The target was a cupin domain-containing protein from Comamonadaceae; cupins are small, barrel-shaped folds built from β-strands. The binder was a 90-residue helical miniprotein. Its helix 2 supplied most of the contact surface and helix 3 a smaller edge. Everything below rests on computed models of the complex and on how favorable their interfaces looked; nothing was measured, so real binding remains unknown.

Target sequence: MKTETITVRPPVDTRELPRTHPEPWFAQTLASHGGANLKFRVMRGTVADFHVHTSGPECFFVLTGTVTIDLDSESVTLNPGQFFEVPAGVRHRSRVEGEATLLVFDGLAP
Starting binder sequence: SKLVENMPFSKKEKKAFRKYESKMEDYIDEYRDAIENGEDNADFILSQAKDEITNSLMRFKYSSKDEDFLDFAKEQGDEFIKQFIEIRNQ

This is the structural model for those sequences.
Amino acid sequence: MKTETITVRPPVDTRELPRTHPEPWFAQTLASHGGANLKFRVMRGTVADFHVHTSGPECFFVLTGTVTIDLDSESVTLNPGQFFEVPAGVRHRSRVEGEATLLVFDGLAP
Amino acid sequence: SKLVENMPFSKKEKKAFRKYESKMEDYIDEYRDAIENGEDNADFILSQAKDEITNSLMRFKYSSKDEDFLDFAKEQGDEFIKQFIEIRNQ
């Protein structure tokens, strides 16, 4: 009889993570399932590279601060509590002038 | 790998890269163990390793103006990903 190992991870306090990760960019996977990942991210005066997700959308949910999503012809500004989905195939980047924390859902495979 | 030692990068850049490489080697070992043991957390470990790649590359981009170093680090990140794929396919 096979017994699968089941991992229960402790709660993550996303309010505490910025204090212990002072660098301009920090990402940490919170959960991973079916090729999709939920990540916490801290950004401080940073601009991510433009990229495209071919297999699924990338979603942004802002926890603190203000995050701007640049698309090819427009930009979308997200404040705390706001959610935004970038569909697969849509070129985009995130950028932050001050400090922001956010949840990111993506499905990028290796 | 001693590849970074043969490159004309600064002492600070080489030290930062070695720290990154060491963390990636640890993730690769952890991933291999998870795959071999049939653990349900292998995908989580891979995602954590990708976090380390992006965290490190952004850190390098912020702290270094040497484009050859930044290109090298990015290429080595791709090589780390290939190792995870090789393990998964075994």

The site on the target was a strand surface running from W25 to S32, joined by N37, K39 and R41 on neighboring strands. Loops framed it: E4 and R9, P24, G45 to D49, and the L108–P110 tail. In the starting model, the binder's F44, S47, D51 and N55 lay along the strand, M58 sat on the target's W25, and Y62 sat on its P24. K50 reached the tail, while I81 and I85 on helix 3 rested against the target's P110.

The first candidate carried the replacements N41T, L46G, N55T and I81N. Should these be made together, recognition of the target was predicted to deteriorate sharply, so the start remained the parent. N55 had hydrogen-bonded to the target's W25 and to the backbone of A27, and lay against W25, F26 and A27; T55 kept only the W25 contact. I81N also left little contact with the target's P110. Losing the amide at position 55 probably contributed, but the four changes can't be separated.

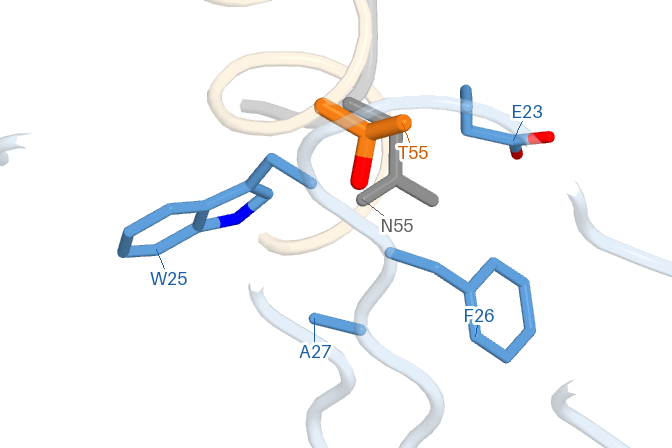
Close-up of N55T, with the old side chain gray, the new one orange and the target's E23, W25, F26 and A27 blue. Throughout, dashed lines are the polar contacts of just the one model drawn; the description keeps to bonds found in a majority of the models.

The next candidate combined K50Y, D51T and T54E, all on helix 2. This variant may well bind the target more tightly than the start, according to the models, and it became the parent. K50 had made one hydrogen bond to the backbone of the target's L108; Y50 instead covered L108, A109 and P110. D51 gave up its salt bridge with the target's K39, though T51 still hydrogen-bonded to T29 and touched A27 and Q28. E54 now lay on W25. An aromatic ring plausibly suits the greasy tail better than a lysine, though the gain belongs to the set.

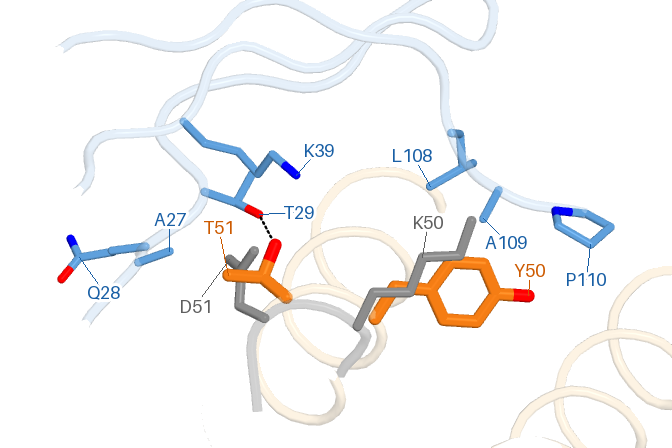
Close-up of D51T and K50Y beside the target's A27, Q28, T29, K39, L108, A109 and P110.

Three charge reversals on helix 3 followed: E67K, E75K and K82E. A note on this trio: it was predicted to leave affinity for the target about as it was, and the parent was kept. None of the three positions touched the target before or after, which fits the flat result.

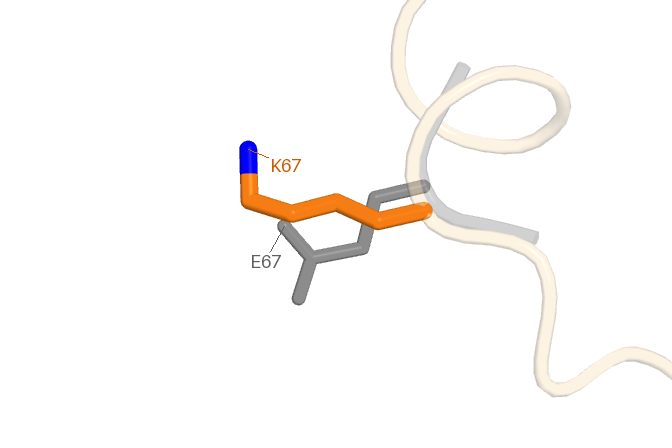
Close-up of E67K, which has no target residue close enough to be drawn.

N41G, M58T, Y62P and I85W were then tried together. Grafting them onto the parent loosened its predicted grip on the target badly, and they were dropped. In the parent, Y62 lay on the target's T46 and its side chain hydrogen-bonded to the backbone of V47; P62 reached nothing. W85 lost the P110 contact that I85 had made, while T58 still touched W25. Removing the tyrosine's ring and hydroxyl probably hurt, without being shown to be the sole cause.

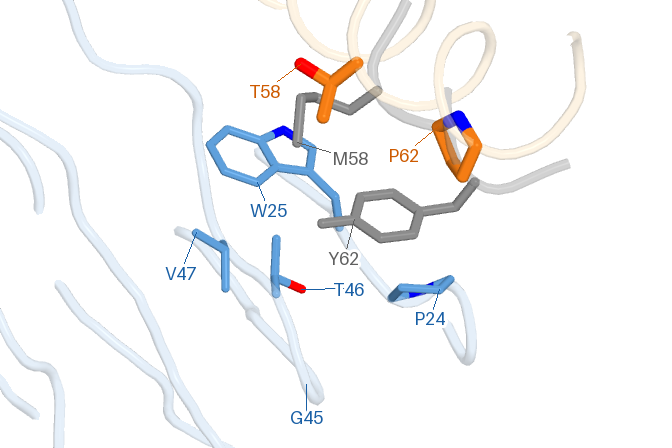
Close-up of Y62P and M58T near the target's P24, W25, G45, T46 and V47.

The next set was N41I, Y50D, Y62Q and R88N. The comment attached to it is that it seemed to hurt binding in the predictions, and the parent stood. D50 exchanged the packing on the target's tail for a salt bridge with K39. Q62 moved to P24, giving up T46 and the V47 backbone, and N88 lost R88's hydrogen bond to the backbone of P110. The new salt bridge evidently did not make up for the other losses, perhaps because a small charged side chain cannot cover the nonpolar tail.

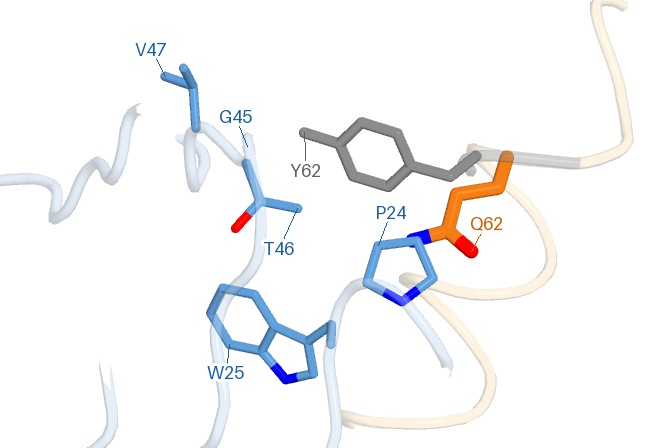
Close-up of Y62Q near the target's P24, W25, G45, T46 and V47.

D40Y, T51D, M58F and Y62N came next, with T51D restoring the starting residue at that position. Should they be made, recognition of the target was expected to deteriorate, and the parent was retained. D51 regained its salt bridge with the target's K39 and extra contacts with T29, and F58 touched both W25 and T46. N62, however, barely reached P24, and N55 lost its hydrogen bond to W25. The contacts at position 51 alone would have suggested the opposite result; the loss of the tyrosine at 62 is one plausible reason.

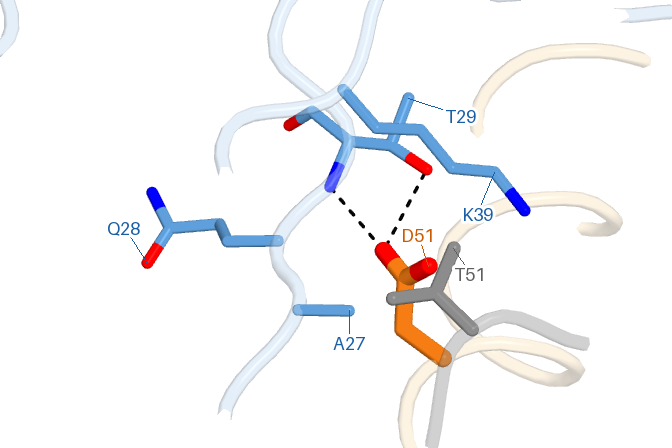
Close-up of T51D beside the target's A27, Q28, T29 and K39.

Another candidate held Q48R, K61Q and R88A. As a set, it may well bind the target less tightly than the parent, by prediction, and it was not carried forward. R48 gained contact with the target's Q28 and T29, including a hydrogen bond to the T29 backbone. Q61 lost K61's salt bridge with D49 and its hydrogen bond to the V47 backbone, and A88 let go of P110. Lysine's positive charge suits the acidic D49, so neutralizing it was a likely cost.

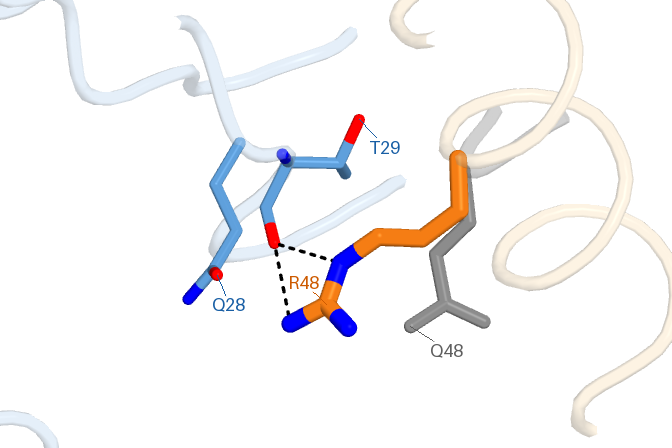
Close-up of Q48R beside the target's Q28 and T29.

Three tyrosines and a glutamine arrived as F44Y, N55Y, I85Y and Y62Q. On this foursome, the note must be that it was predicted to weaken affinity for the target severely, and the parent stayed. F44 had lain on the target's R9, T29, L30 and A31; Y44 kept R9 and T29 and gained a hydrogen bond to the T29 backbone. Y55 turned to A27 and R41, abandoning N55's bonds to W25 and the A27 backbone. The larger ring at 55 probably could not stand in for the compact amide.

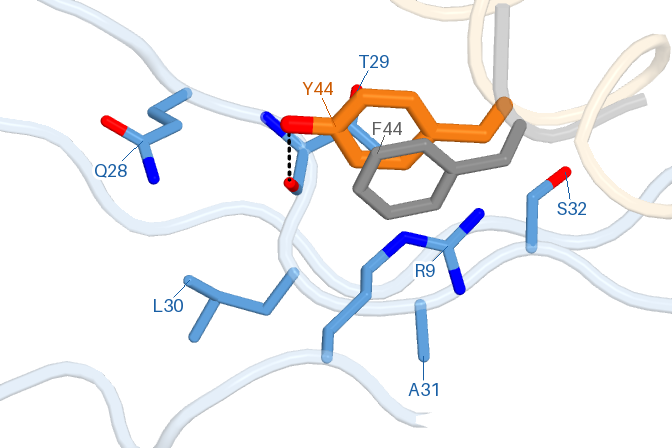
Close-up of F44Y beside the target's R9, Q28, T29, L30, A31 and S32.

M7L, Y50K, T51D and S63T were grouped next, the middle two returning to starting residues. Grafting them onto the parent loosened its predicted grip on the target, so none was kept. K50 barely met the target's A109 and P110, whereas D51 gained bonds to T29. Positions 7 and 63 touched nothing in either model. The result fits a preference for an aromatic ring against the tail, though 50 and 51 changed together.

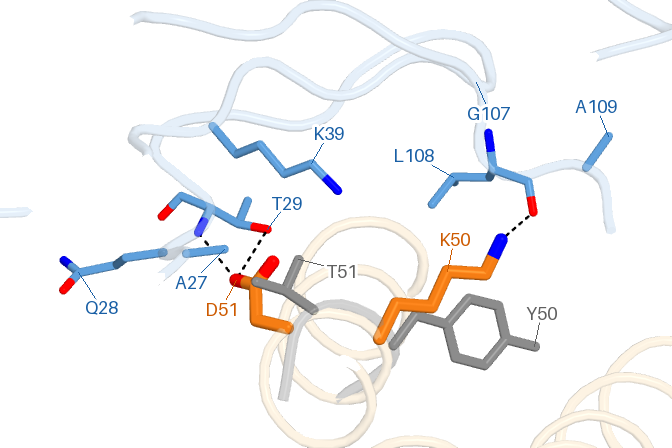
Close-up of T51D and Y50K beside the target's A27, Q28, T29, K39, G107, L108 and A109.

Then came Q48N, T51S and Y62A, each trimming a side chain. The comment on this set is that it seemed to hurt binding greatly in the models, and the parent survived. N48 actually gained contact with the target's T29, including a hydrogen bond to its backbone. S51 kept only A27, losing Q28 and the bond to T29, and A62 barely reached P24. Lost size at 51 and 62 is the likeliest common thread.

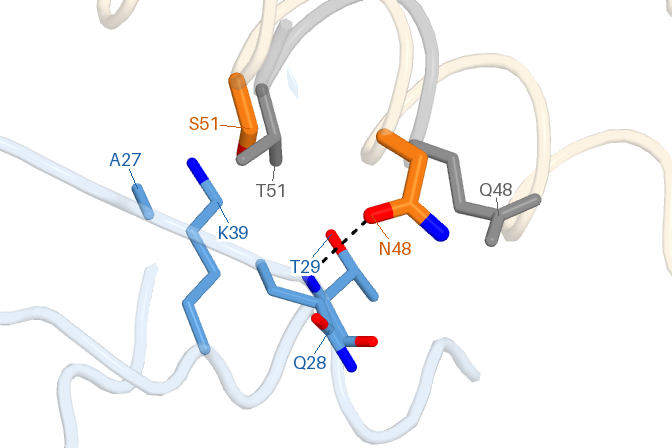
Close-up of T51S and Q48N beside the target's A27, Q28, T29 and K39.

G38S, L46I and M58L made a quieter-looking trio. Should they be made, recognition of the target was nonetheless predicted to deteriorate sharply, and they were set aside. I46 lost L46's contact with the target's L108, and K61 lost its bond to the V47 backbone, but L58 still lay on W25. These modest changes do not fully explain so large a drop.

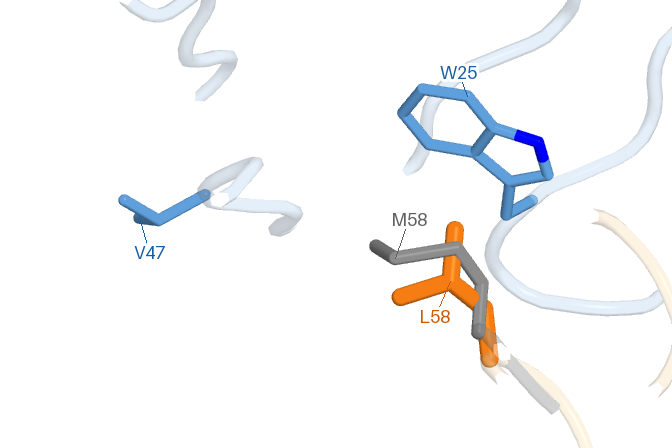
Close-up of M58L near the target's W25 and V47.

The next candidate brought E39D on the loop before helix 2, with A73S, K82E and R88K on helix 3. This combination may well bind the target more tightly than the parent, the predictions said, and it became the new parent. The cause is unclear: positions 39, 73 and 82 had no target contact, and K88 lost R88's hydrogen bond to the backbone of P110. Elsewhere, N41 picked up a hydrogen bond to the target's R9, and D43 settled against L108.

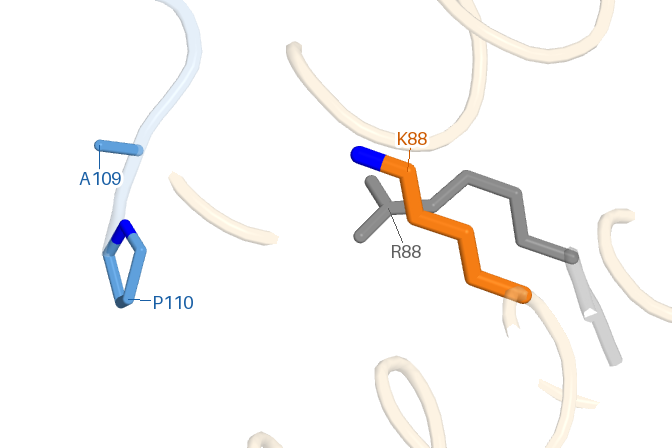
Close-up of R88K near the target's A109 and P110.

D39E and S73A then undid two of those changes, alongside Y50K and E54T, which restored starting residues. This set was predicted to weaken affinity for the target severely, and the parent was unchanged. K50 hydrogen-bonded to the backbones of the target's L108 and A109 but no longer covered the tail. T54 still touched W25, E39 met T5, and N41 lost its bond to R9. Polar bonds at 50 again seemed a poor substitute for the ring, although four positions had moved.

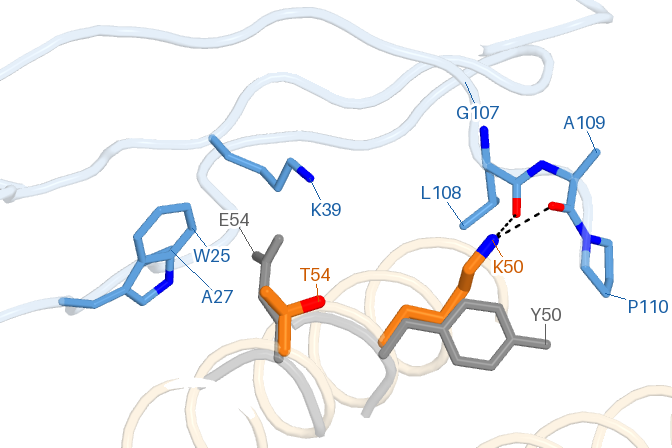
Close-up of Y50K and E54T near the target's W25, A27, K39, G107, L108, A109 and P110.

F44R, L46I and Y50F were introduced together. Grafting them onto the parent loosened its predicted grip on the target, and they were discarded. R44 put a positive charge near the target's R9 and lost T29 and A31, a likely source of repulsion. I46 kept L108, while F50 touched L108 but not A109 or P110.

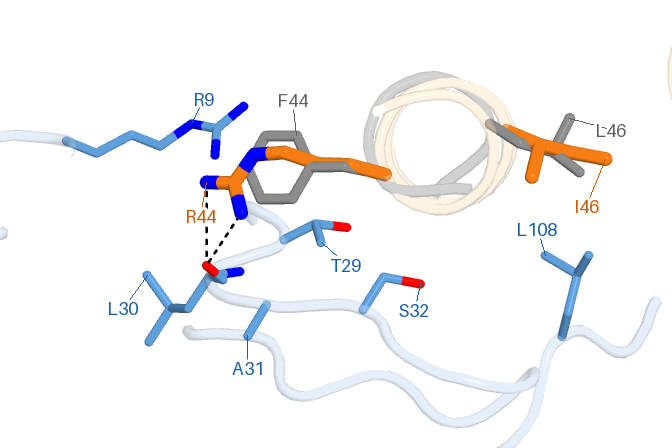
Close-up of F44R and L46I near the target's R9, T29, L30, A31, S32 and L108.

In the following candidate, E25Y and G77A sat away from the target, while Y50D and T51D put two acids side by side. The comment here is that the set seemed to hurt binding in the models, so the parent held. D50 formed a salt bridge with the target's K39 and D51 bonded to T29, but the tail lost its cover from position 50, and from D43 and L46 too. Charge again appeared unable to replace nonpolar contact there.

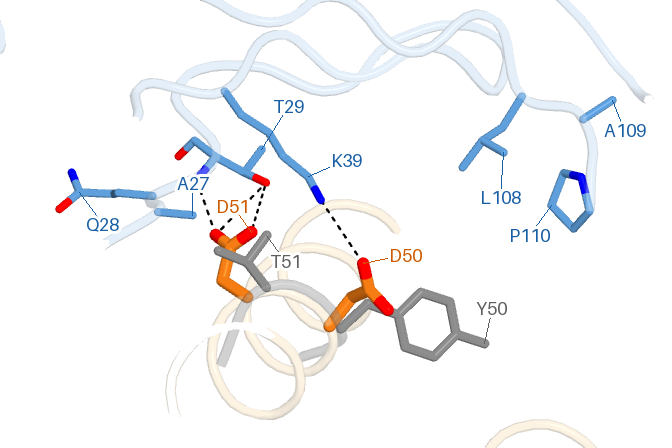
Close-up of T51D and Y50D beside the target's A27, Q28, T29, K39, L108, A109 and P110.

D43E, F44G and Q48E changed the start of helix 2. Should they be made, recognition of the target was predicted to deteriorate, and they went no further. E43 gained hydrogen bonds to the backbones of the target's H33, G34 and G35. G44, lacking a side chain, gave up R9, T29 and A31, which probably outweighed that gain. E48 also lost the backbone hydrogen bond Q48 had made to T29.

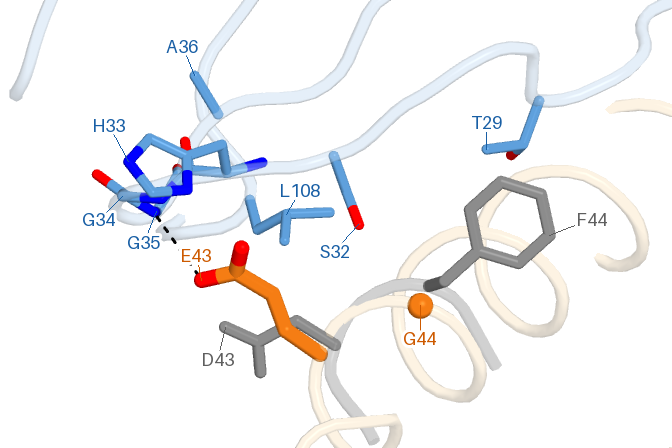
Close-up of D43E and F44G near the target's T29, S32, H33, G34, G35, A36 and L108.

E54R, N55S and M58L followed, all facing the W25 end of the strand. The triple variant may well bind the target far less tightly than the parent, by prediction, and was rejected. R54 still lay on W25 but brought its positive charge near the target's R41, a likely penalty. S55 bonded to W25 but lost F26 and A27, and L58 kept W25.

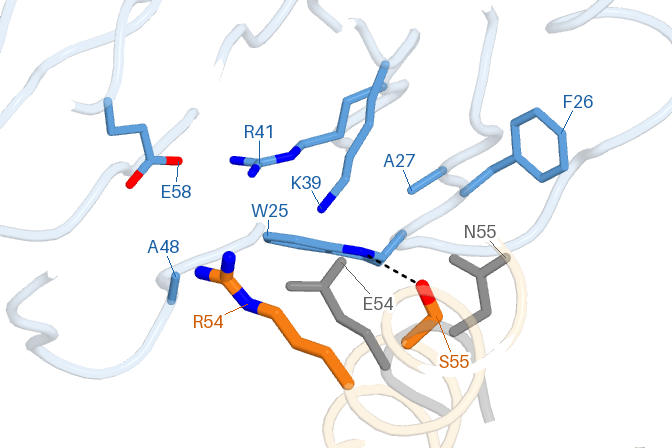
Close-up of E54R and N55S near the target's W25, F26, A27, K39, R41, A48 and E58.

N41E, S47T and T51L were tested as another helix 2 set. The note on them is a predicted, severe weakening of affinity for the target, and the parent remained. E41 formed a salt bridge with R9, and L51 touched A27, Q28, T29 and K39, more than T51 had. But leucine cannot make T51's hydrogen bond to T29, and T47 lost S47's bonds to T29 while keeping the one to N37. Those lost polar contacts are a reasonable explanation.

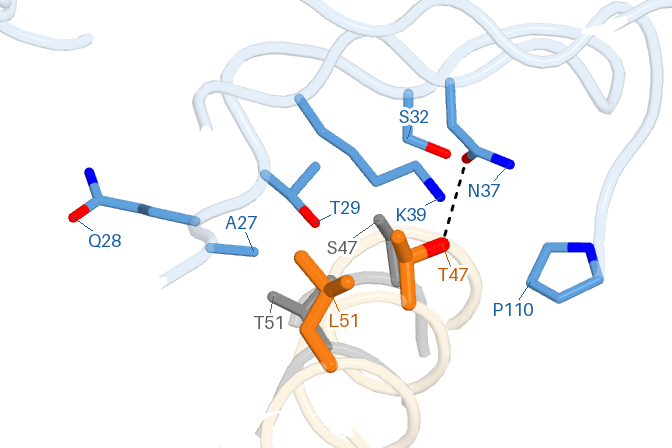
Close-up of S47T and T51L near the target's A27, Q28, T29, S32, N37, K39 and P110.

L46I, Y50W and I81V altered the side chains around the target's tail. Grafting them onto the parent loosened its predicted grip on the target, and the parent was left as it stood. W50 covered L108 and A109 but not P110, I46 barely met L108, and V81 lost P110. Aromaticity at 50 was evidently not enough by itself, given the weaker contacts around it.

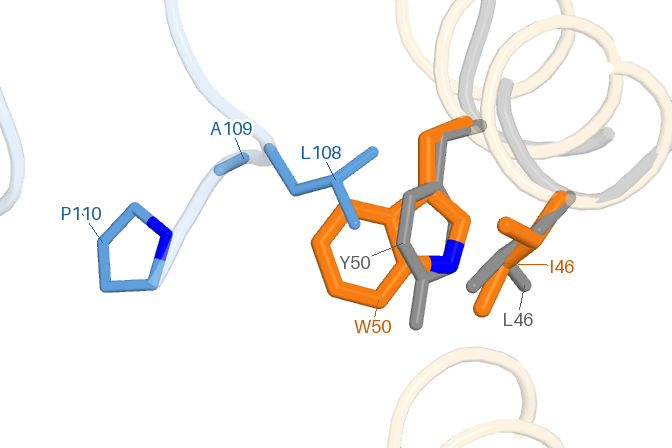
Close-up of Y50W and L46I near the target's L108, A109 and P110.

The overall best was therefore the candidate that added E39D, A73S, K82E and R88K to K50Y, D51T and T54E. It was predicted to be far better than the start, with a confidently modelled interface.

Best binder sequence: SKLVENMPFSKKEKKAFRKYESKMEDYIDEYRDAIENGDDNADFILSQAYTEIENSLMRFKYSSKDEDFLDFSKEQGDEFIEQFIEIKNQ

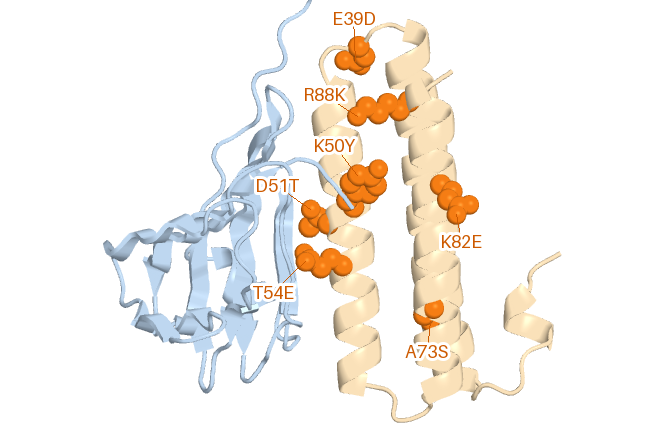
The whole final complex, with the target pale blue, the binder pale orange and the side chains that differ from the start shown as orange spheres.

What the predictions favor is a helix 2 that matches the strand residue by residue. Position 44 wants a phenylalanine against the target's R9, T29 and A31; tyrosine, arginine and glycine all appeared in weaker sets. Position 47 suits serine, bonding to T29 and N37. Position 51 favors threonine, small enough to fit and able to bond to T29. Aspartate there made more contacts yet never appeared in a better set than threonine, so counting contacts misleads. Position 55 favors asparagine, which bonds to the A27 backbone; threonine, serine and tyrosine all came with large losses.

At the tail, position 50 wants tyrosine across L108, A109 and P110. Lysine, aspartate, phenylalanine and tryptophan all fared worse in company with other changes. Leucine at 46 and isoleucine at 81 support that nonpolar patch. Toward the other end, the predictions favor glutamate at 54, methionine at 58 on W25, lysine at 61 facing D49, and tyrosine at 62 on P24 and T46. Positive charge is best avoided beside R9 and R41, as is shrinking the side chains at 44, 51 or 62. Changes away from the target may be tolerated, as the first helix 3 charge reversals were. Since almost every lesson comes from replacements made together, each position deserves testing by itself.